The target is an Hpt domain-containing protein from Oscillospiraceae.

Target sequence: MTTREFYESIGASYDSVLVRFGSEKMITKFAKRFADDTTFQDMCKALEEKNAKEAFRMAHTLKGICSNLGFDELYKASYDLTEDLRDGELSGYEQDYEKVCEKYKIVYDSVTKIDN

Starting minibinder sequence: GLDKYLRQLRRLRDNNPRLEAFLDVIIDFVDEVPGMNDDRKRALIAFLQFMIDNFRDSNGAPADLEAADILEEVIAVLRRQI

This is the structural model for those sequences.
């Protein structure tokens, strides 16, 4: 699929991202690097280990990456999870965590299908 | 110019793997500034301001705050050029 089709498939605005990056080549370069980024997995590991401070840090980082790359739905889900984790408590986050996992899978599966 | 801020951003990236995804993008954009027209520089300033807001929303993470401070200086340089 094309980079434009990728953004459409994840419910995001390709044209907004194009303004930011200046070229499709740059968008494709950085969007495809997301498949190698470990922030999501590090967040999941921190939650499994009950490391609230690290979980917040990784969720906040994931939110920022999604904001940067224009992954709008994953951004919104990770924003909500980030706020759940901000106070260092590990309660009440599980529903938002599930949504992040769902949206992450959509982005990850689609980004690996972008044509070079 | 921007050379000292690029060195600071590269050092920050190298010491903070968590921020690599952000800082790689930012470094690539700032490296291209000498070839940018004023409209592209204004778009870059808007992007950098958005990233500053994100970094300052980090519950005081030192690396994030340092990134924000460096980006404020980059914006100041860009504004003087347009």
């Amino acid at each position: 699929m094309t980079t434009r089709e990728f953004y459409e498939s994840i419910g995001a605005s390709y044209d907004s991202v194009l303004v930011r990056f200046g070229s499709e080549k740059m968008i494709t370069k950085f969007a495809k690097r997301f498949a190698d980024d470990t922030t999501f997995q590090d967040m999941c590991k921190a939650l499994e280990e009950k490391n609230a401070k690290e979980a917040f840090r990784m969720a906040h980082t994931l939110k920022g990456i999604c904001s940067n790359l224009g992954f709008d739905e994953l951004y919104k889900a990770s924003y909500d999870l980030t706020e759940d984790l901000r106070d260092g408590e590990l309660s009440g986050y599980e529903q938002d965590y599930e949504k992040v996992c769902e949206k992450y899978k959509i982005v990850y599966d689609s980004v690996t299908k972008i044509d070079n | 110019g921007l050379d000292k801020y690029l060195r600071q951003l590269r050092r920050l990236r190298d010491n903070n793997p968590r921020l690599e995804a952000f800082l790689d993008v930012i470094i690539d954009f700032v490296d291209e500034v000498p070839g940018m027209n004023d409209d592209r520089k204004r778009a870059l300033i808007a992007f950098l301001q958005f990233m500053i807001d994100n970094f300052r929303d980090s519950n005081g993470a030192p690396a994030d705050l340092e990134a924000a401070d460096i980006l404020e200086e980059v914006i100041a340089v860009l504004r003087r050029q347009i």

All structures here are computed rather than measured, so every effect on binding is a prediction.

The first step combines F50L and S58Q in the binder. F50, on helix 3, rests against target S67, while S58, in the following loop, only grazes target F56 and H60. The variant ranks far lower than the starting design, which remains the parent sequence. No reliable bound arrangement emerges, so there are no new contacts to interpret and the loss cannot be assigned to either mutation.

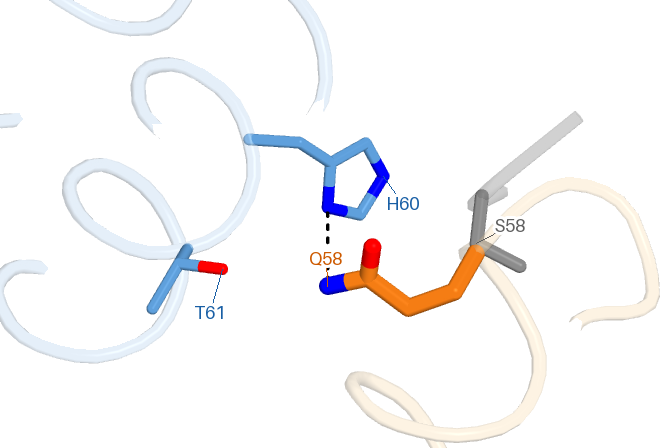
S58Q is shown near target H60 and T61, with the old side chain in gray, the new one in orange and target residues in blue. Here and below, any dashes link polar atoms that lie close in one sampled model; the text follows the consensus of the predictions, so the two can differ.

F47M changes a helix 3 residue that lies against target R20 and N68. The mutation is predicted to be neutral and is not kept. M47 retains R20 but not N68; elsewhere, binder R40 gains contact with target G22 and binder V25 loses target F21. A flexible hydrophobic chain appears to be an adequate substitute for the ring.

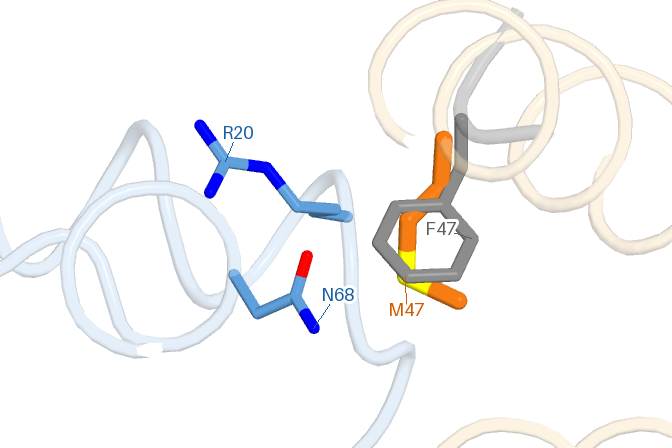
F47M is shown with target R20 and N68.

The next step pairs N54S with S58F. N54, on binder helix 3, makes a backbone hydrogen bond with target H60, which binder S58 also brushes. The pair comes out far behind in the prediction, and the binder cannot be placed with confidence. A bulky ring at position 58 may crowd the surface around H60, although neither mutation is tested alone.

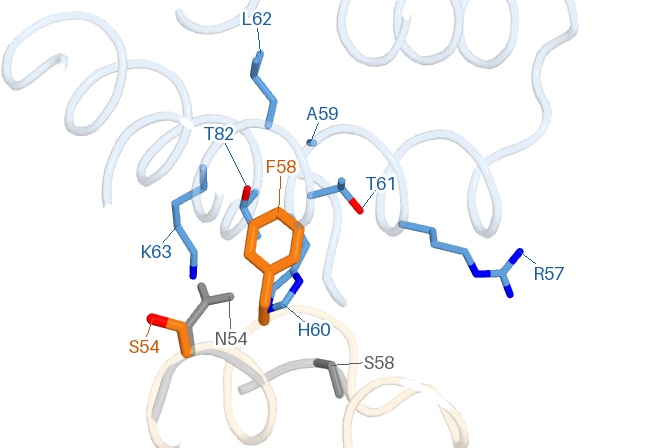
N54S and S58F are overlaid on the parent pose, near target R57, H60, T61 and K63.

D24T replaces the helix 2 aspartate that forms a salt bridge with target R33. The modelled interface deteriorates. T24 makes only glancing contact with target F30 and R33, probably because a short, neutral side chain cannot replace the charge pairing. Binder R40 and V25 shift their contacts as they do with F47M, so those shifts are unlikely to explain the loss.

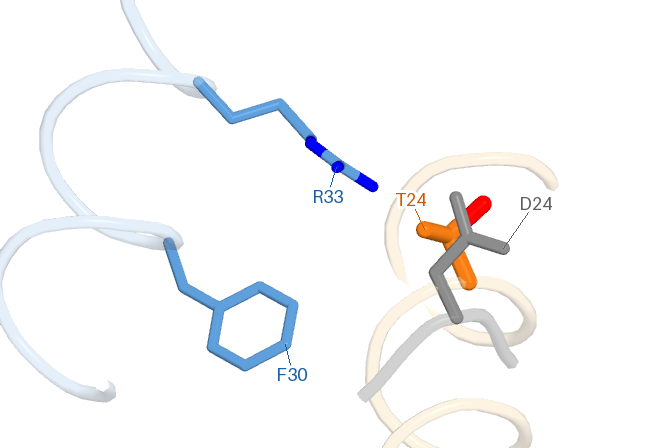
D24T is shown beside target F30 and R33.

F29L and N59W are then made together. F29, on binder helix 2, sits against target F21 and M26; the binder loop residue N59 touches target F56 and hydrogen-bonds to the backbone and side chain of target R86. The result is a large predicted loss, with no dependable model of the complex. Tryptophan may fit poorly where a small amide bonds to R86, but its effect is not separated from that of F29L.

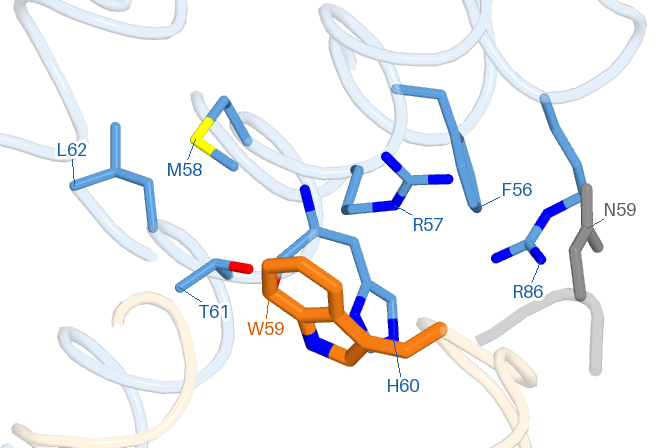
N59W is superimposed on the parent pose, with target residues including F56, H60 and R86.

D64Y alters a helix 4 position that only just reaches target H60. It is predicted to be strongly deleterious, leaving the binder's placement uncertain. The marginal contact of the aspartate does not explain so large an effect.

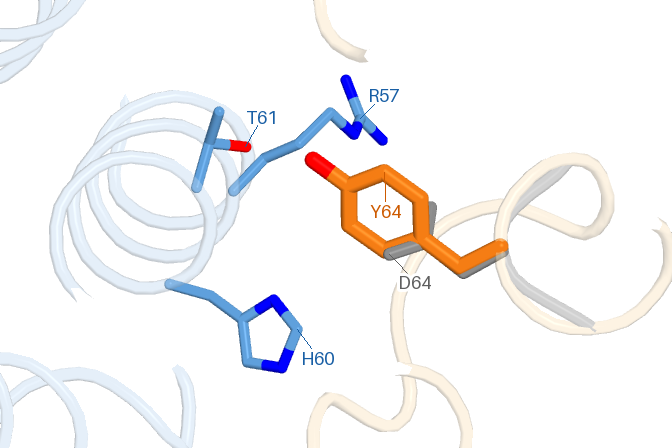
D64Y is laid onto the parent pose beside target R57, H60 and T61.

N59G removes the loop side chain that meets target F56 and bonds to target R86. This variant ranks far lower and has no well-defined binding mode. Lost hydrogen bonds and a more flexible loop may be more than the starting interface can absorb.

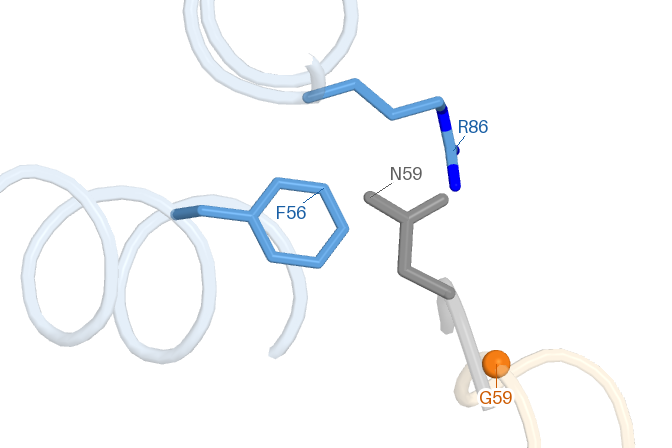
N59G is shown with target F56 and R86.

D57E lengthens an acidic side chain on helix 3. D57 forms salt bridges with target K63 and R86, makes backbone hydrogen bonds with target H60 and R86, and lies near the like-charged target E83. The modelled interface deteriorates sharply, and no trustworthy pose remains. Since the charge is unchanged, the extra length may be at fault, perhaps by misplacing the carboxylate among these charged neighbors.

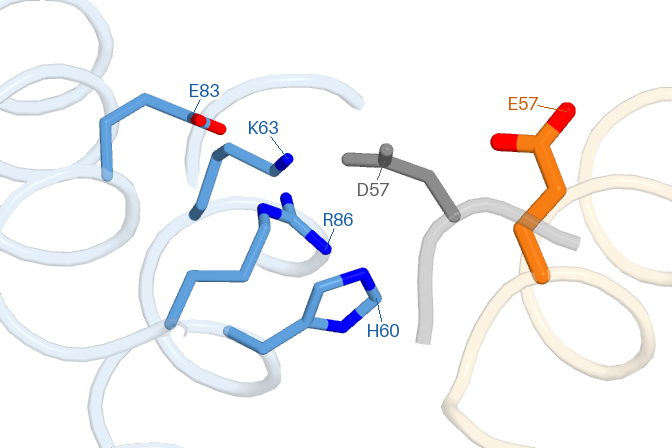
D57E is shown among target H60, K63, E83 and R86.

Another step combines F47I, at the ring that contacts target R20 and N68, with D64M, at the aspartate that skims target H60. The variant comes out far behind in the prediction, without a settled position on the target. Both variants that replace D64 fare badly, which casts suspicion on that position, but the branched isoleucine could also suit position 47 less well than methionine does.

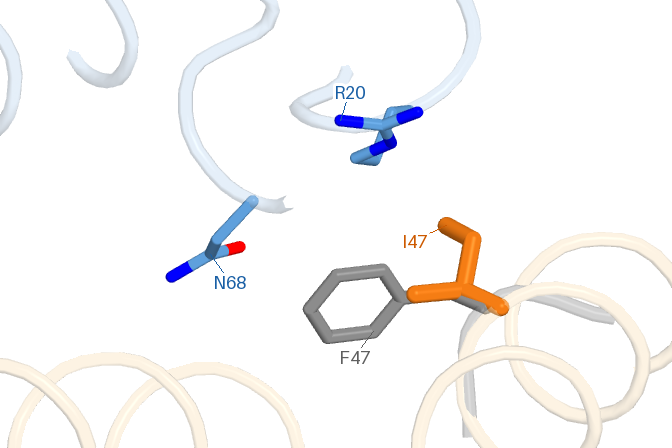
F47I is overlaid on the parent pose next to target R20 and N68.

S58L enlarges the loop serine that lightly touches target F56 and H60. A large predicted loss follows, and the complex is again poorly defined. Every larger residue tried here belongs to a much lower-ranked variant, and this single mutation suggests that the loop needs a small side chain. The parent sequence is still the starting design.

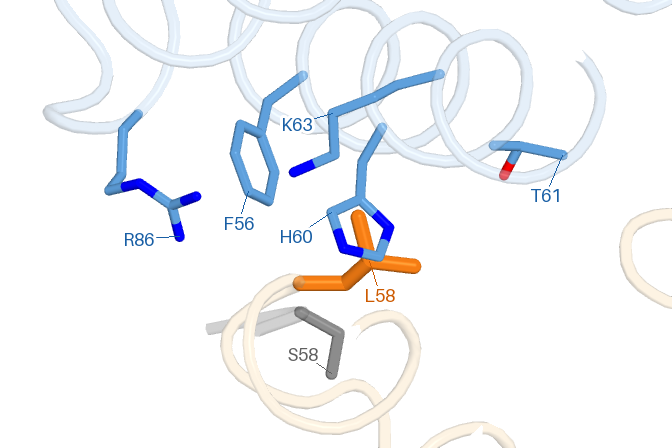
S58L is placed on the parent pose, near target F56, H60, T61, K63 and R86.

F22Q puts an amide in place of a helix 2 ring that lies against target T61, G64 and I65. The variant ranks far higher and becomes the parent sequence. Q22 keeps G64 and I65, gives up T61, and reaches target N68, with which it makes a backbone hydrogen bond. Binder N54 also gains a hydrogen bond to target K63. A slimmer, polar side chain probably suits this partly polar helix face better than a rigid ring.

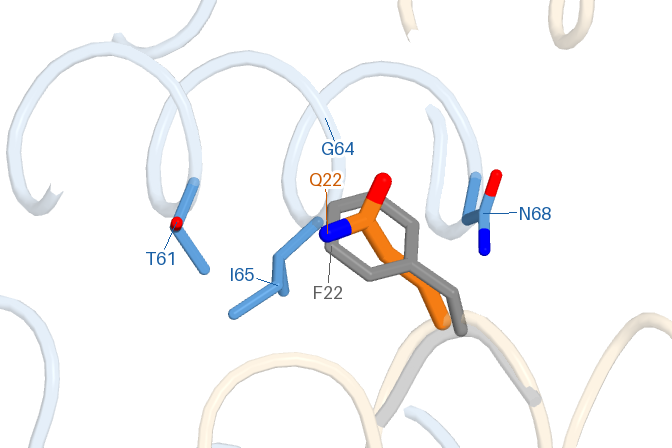
F22Q is shown with target T61, G64, I65 and N68.

A21F changes the neighboring helix 2 residue, whose methyl group contacts only target I65. The mutation is predicted to be beneficial and joins F22Q in the parent sequence. The new ring touches target F30, R33, F34, D37, I65 and L69, apparently filling a largely hydrophobic recess that alanine leaves open. Nearby, binder D24 and F29 gain packing against target F30 and M26, respectively, while binder M51 loses its close contact with target N68.

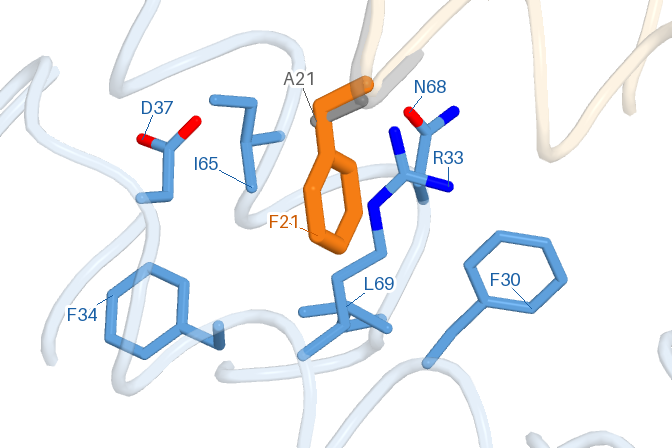
A21F is shown among target F30, R33, F34, D37, I65 and L69.

On this background, N59G is combined with A67I. Binder N59 still engages target F56 and R86, whereas A67, on binder helix 4, has no consistent target contact. The ranking is essentially unchanged, and neither mutation is carried forward. G59 only brushes its two partners, and I67 stays off the interface. Binder V25, F50 and N54 lose contacts with target N68, Y75 and K63, respectively. The improved helix 2 may make the loop less critical than it is in the starting design, though compensation by A67I cannot be excluded.

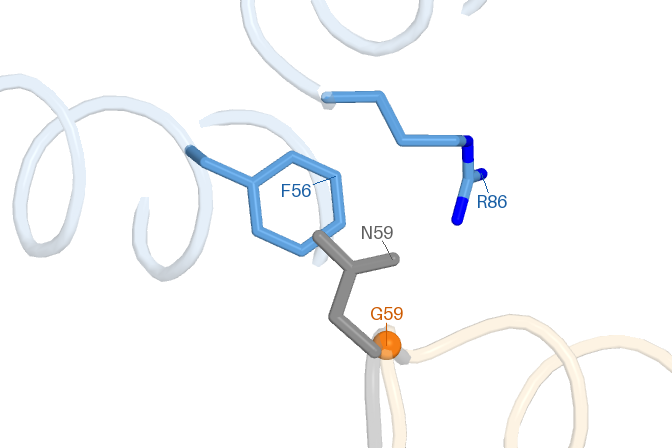
N59G, from the variant that also carries A67I, is shown with target F56 and R86.

N59G is next paired with F50D, which replaces a helix 3 ring now resting on target S67 and Y75. The pair is predicted to be neutral, so the parent sequence stands. D50 makes no lasting contact, and G59 again only skims target F56 and R86. Binder M51 regains target N68 as binder V25 loses it, and the bond from binder N54 to target K63 disappears. Tolerance of N59G alongside a different mutation supports the idea that this parent depends less on the loop, and the ring at position 50 also seems dispensable.

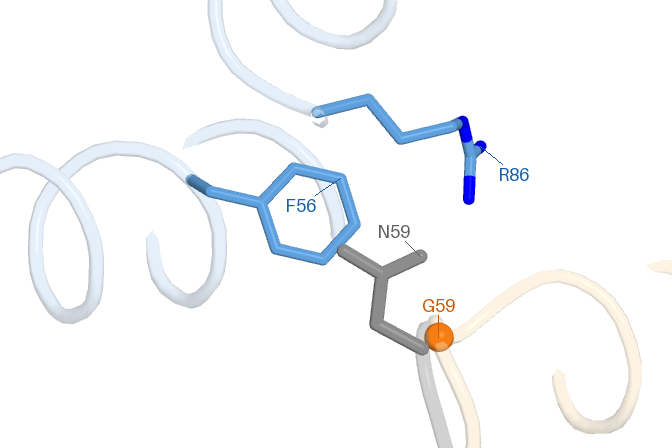
N59G, from the variant that also carries F50D, is shown with target F56 and R86.

The following step makes F29L and M51N. Binder F29 contacts target R20, F21 and M26, while M51, on binder helix 3, only grazes target G64, S67 and N68. The modelled interface improves, and both mutations enter the parent sequence. L29 keeps only target F21, and N51 hydrogen-bonds to target N68. Binder R40 trades a hydrogen bond to the backbone of target F21 for one to that of target V19, while binder V25 and N54 lose their links to target N68 and K63. Replacing a loosely placed methionine with a hydrogen-bonding amide is a plausible source of the gain, but neither mutation is isolated.

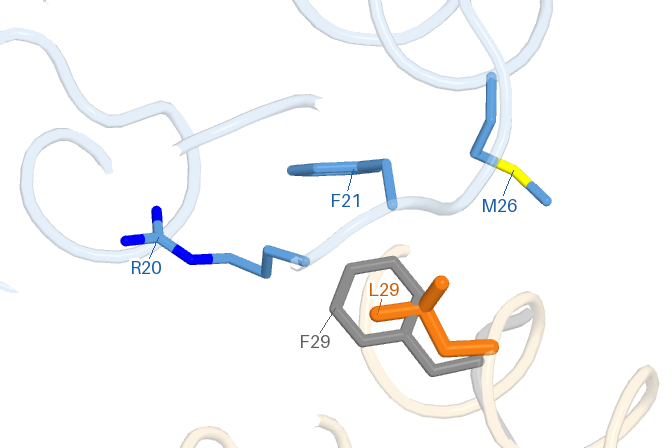
F29L is shown with target R20, F21 and M26.

D24E extends the helix 2 aspartate that touches target F30 and pairs with target R33. It comes out level in the prediction and is not adopted. E24 keeps F30 but loses the salt bridge. That bridge alone may therefore not explain the D24T result: retained negative charge, packing against F30 or the different parent could each account for the contrast.

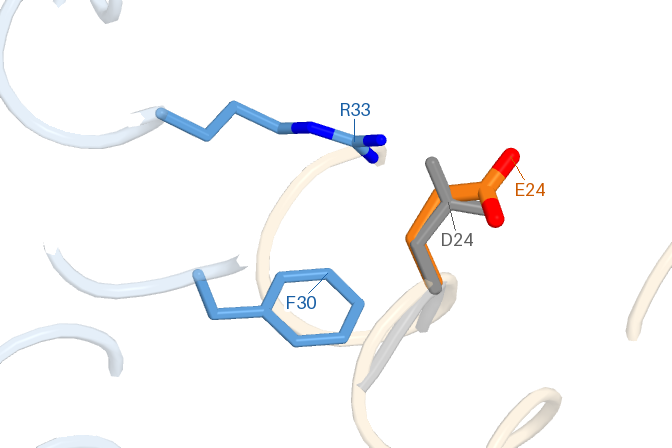
D24E is shown beside target F30 and R33.

D57I removes the helix 3 carboxylate that pairs with target K63 and R86 and lies near target E83. There is no appreciable predicted gain or loss, and the parent sequence is retained. I57 keeps the backbone hydrogen bonds with target H60 and R86, and binder N54 recovers its bond to K63. That bond and relief of the repulsion from E83 may offset the lost salt bridges. D57E is tested on a different parent, so the two results do not show that isoleucine suits this site better than glutamate.

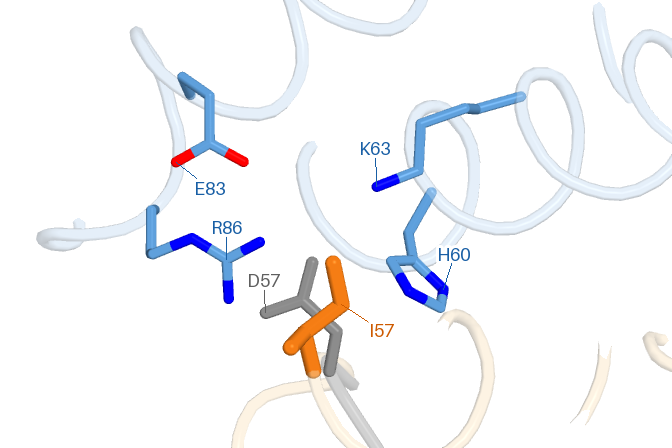
D57I is shown among target H60, K63, E83 and R86.

The best design overall carries A21F, F22Q, F29L and M51N. It ranks far higher than the starting design, and its interface is predicted with confidence.

Final sequence: GLDKYLRQLRRLRDNNPRLEFQLDVIIDLVDEVPGMNDDRKRALIAFLQFNIDNFRDSNGAPADLEAADILEEVIAVLRRQI

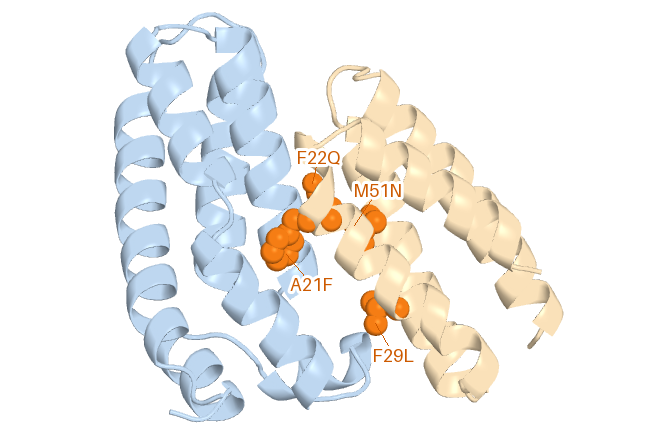
The whole final complex is shown with the target in pale blue, the binder in pale orange and the side chains that differ from the start as orange spheres.

Against this target, the predictions favor a binder anchored through helix 2. The clearest preferences are an aromatic residue at binder position 21, reaching target F30, F34, I65 and L69, and glutamine rather than phenylalanine at 22, over target G64 and I65. Leucine at 29 against target F21 and asparagine at 51 bonded to target N68 are favored as a pair. Either acidic residue serves at 24, and phenylalanine or methionine at 47. The modelled interface also includes binder R18 against target T61, V25 against target F21 and F30, D28 paired with target K29, and R40 bonded to the backbone of target V19 and R20, although these positions are not varied.

The predictions argue against threonine at 24, glutamate at 57, larger side chains at 58 and tyrosine at 64, all tested on the starting design. Binder N54, D57 and N59 meet the polar patch around target H60, K63 and R86. Removing the N59 side chain carries a large predicted cost in the starting design, but with binder F21 and Q22 in place, variants that give up the side-chain contacts at 50, 57 or 59 rank about level with their parent.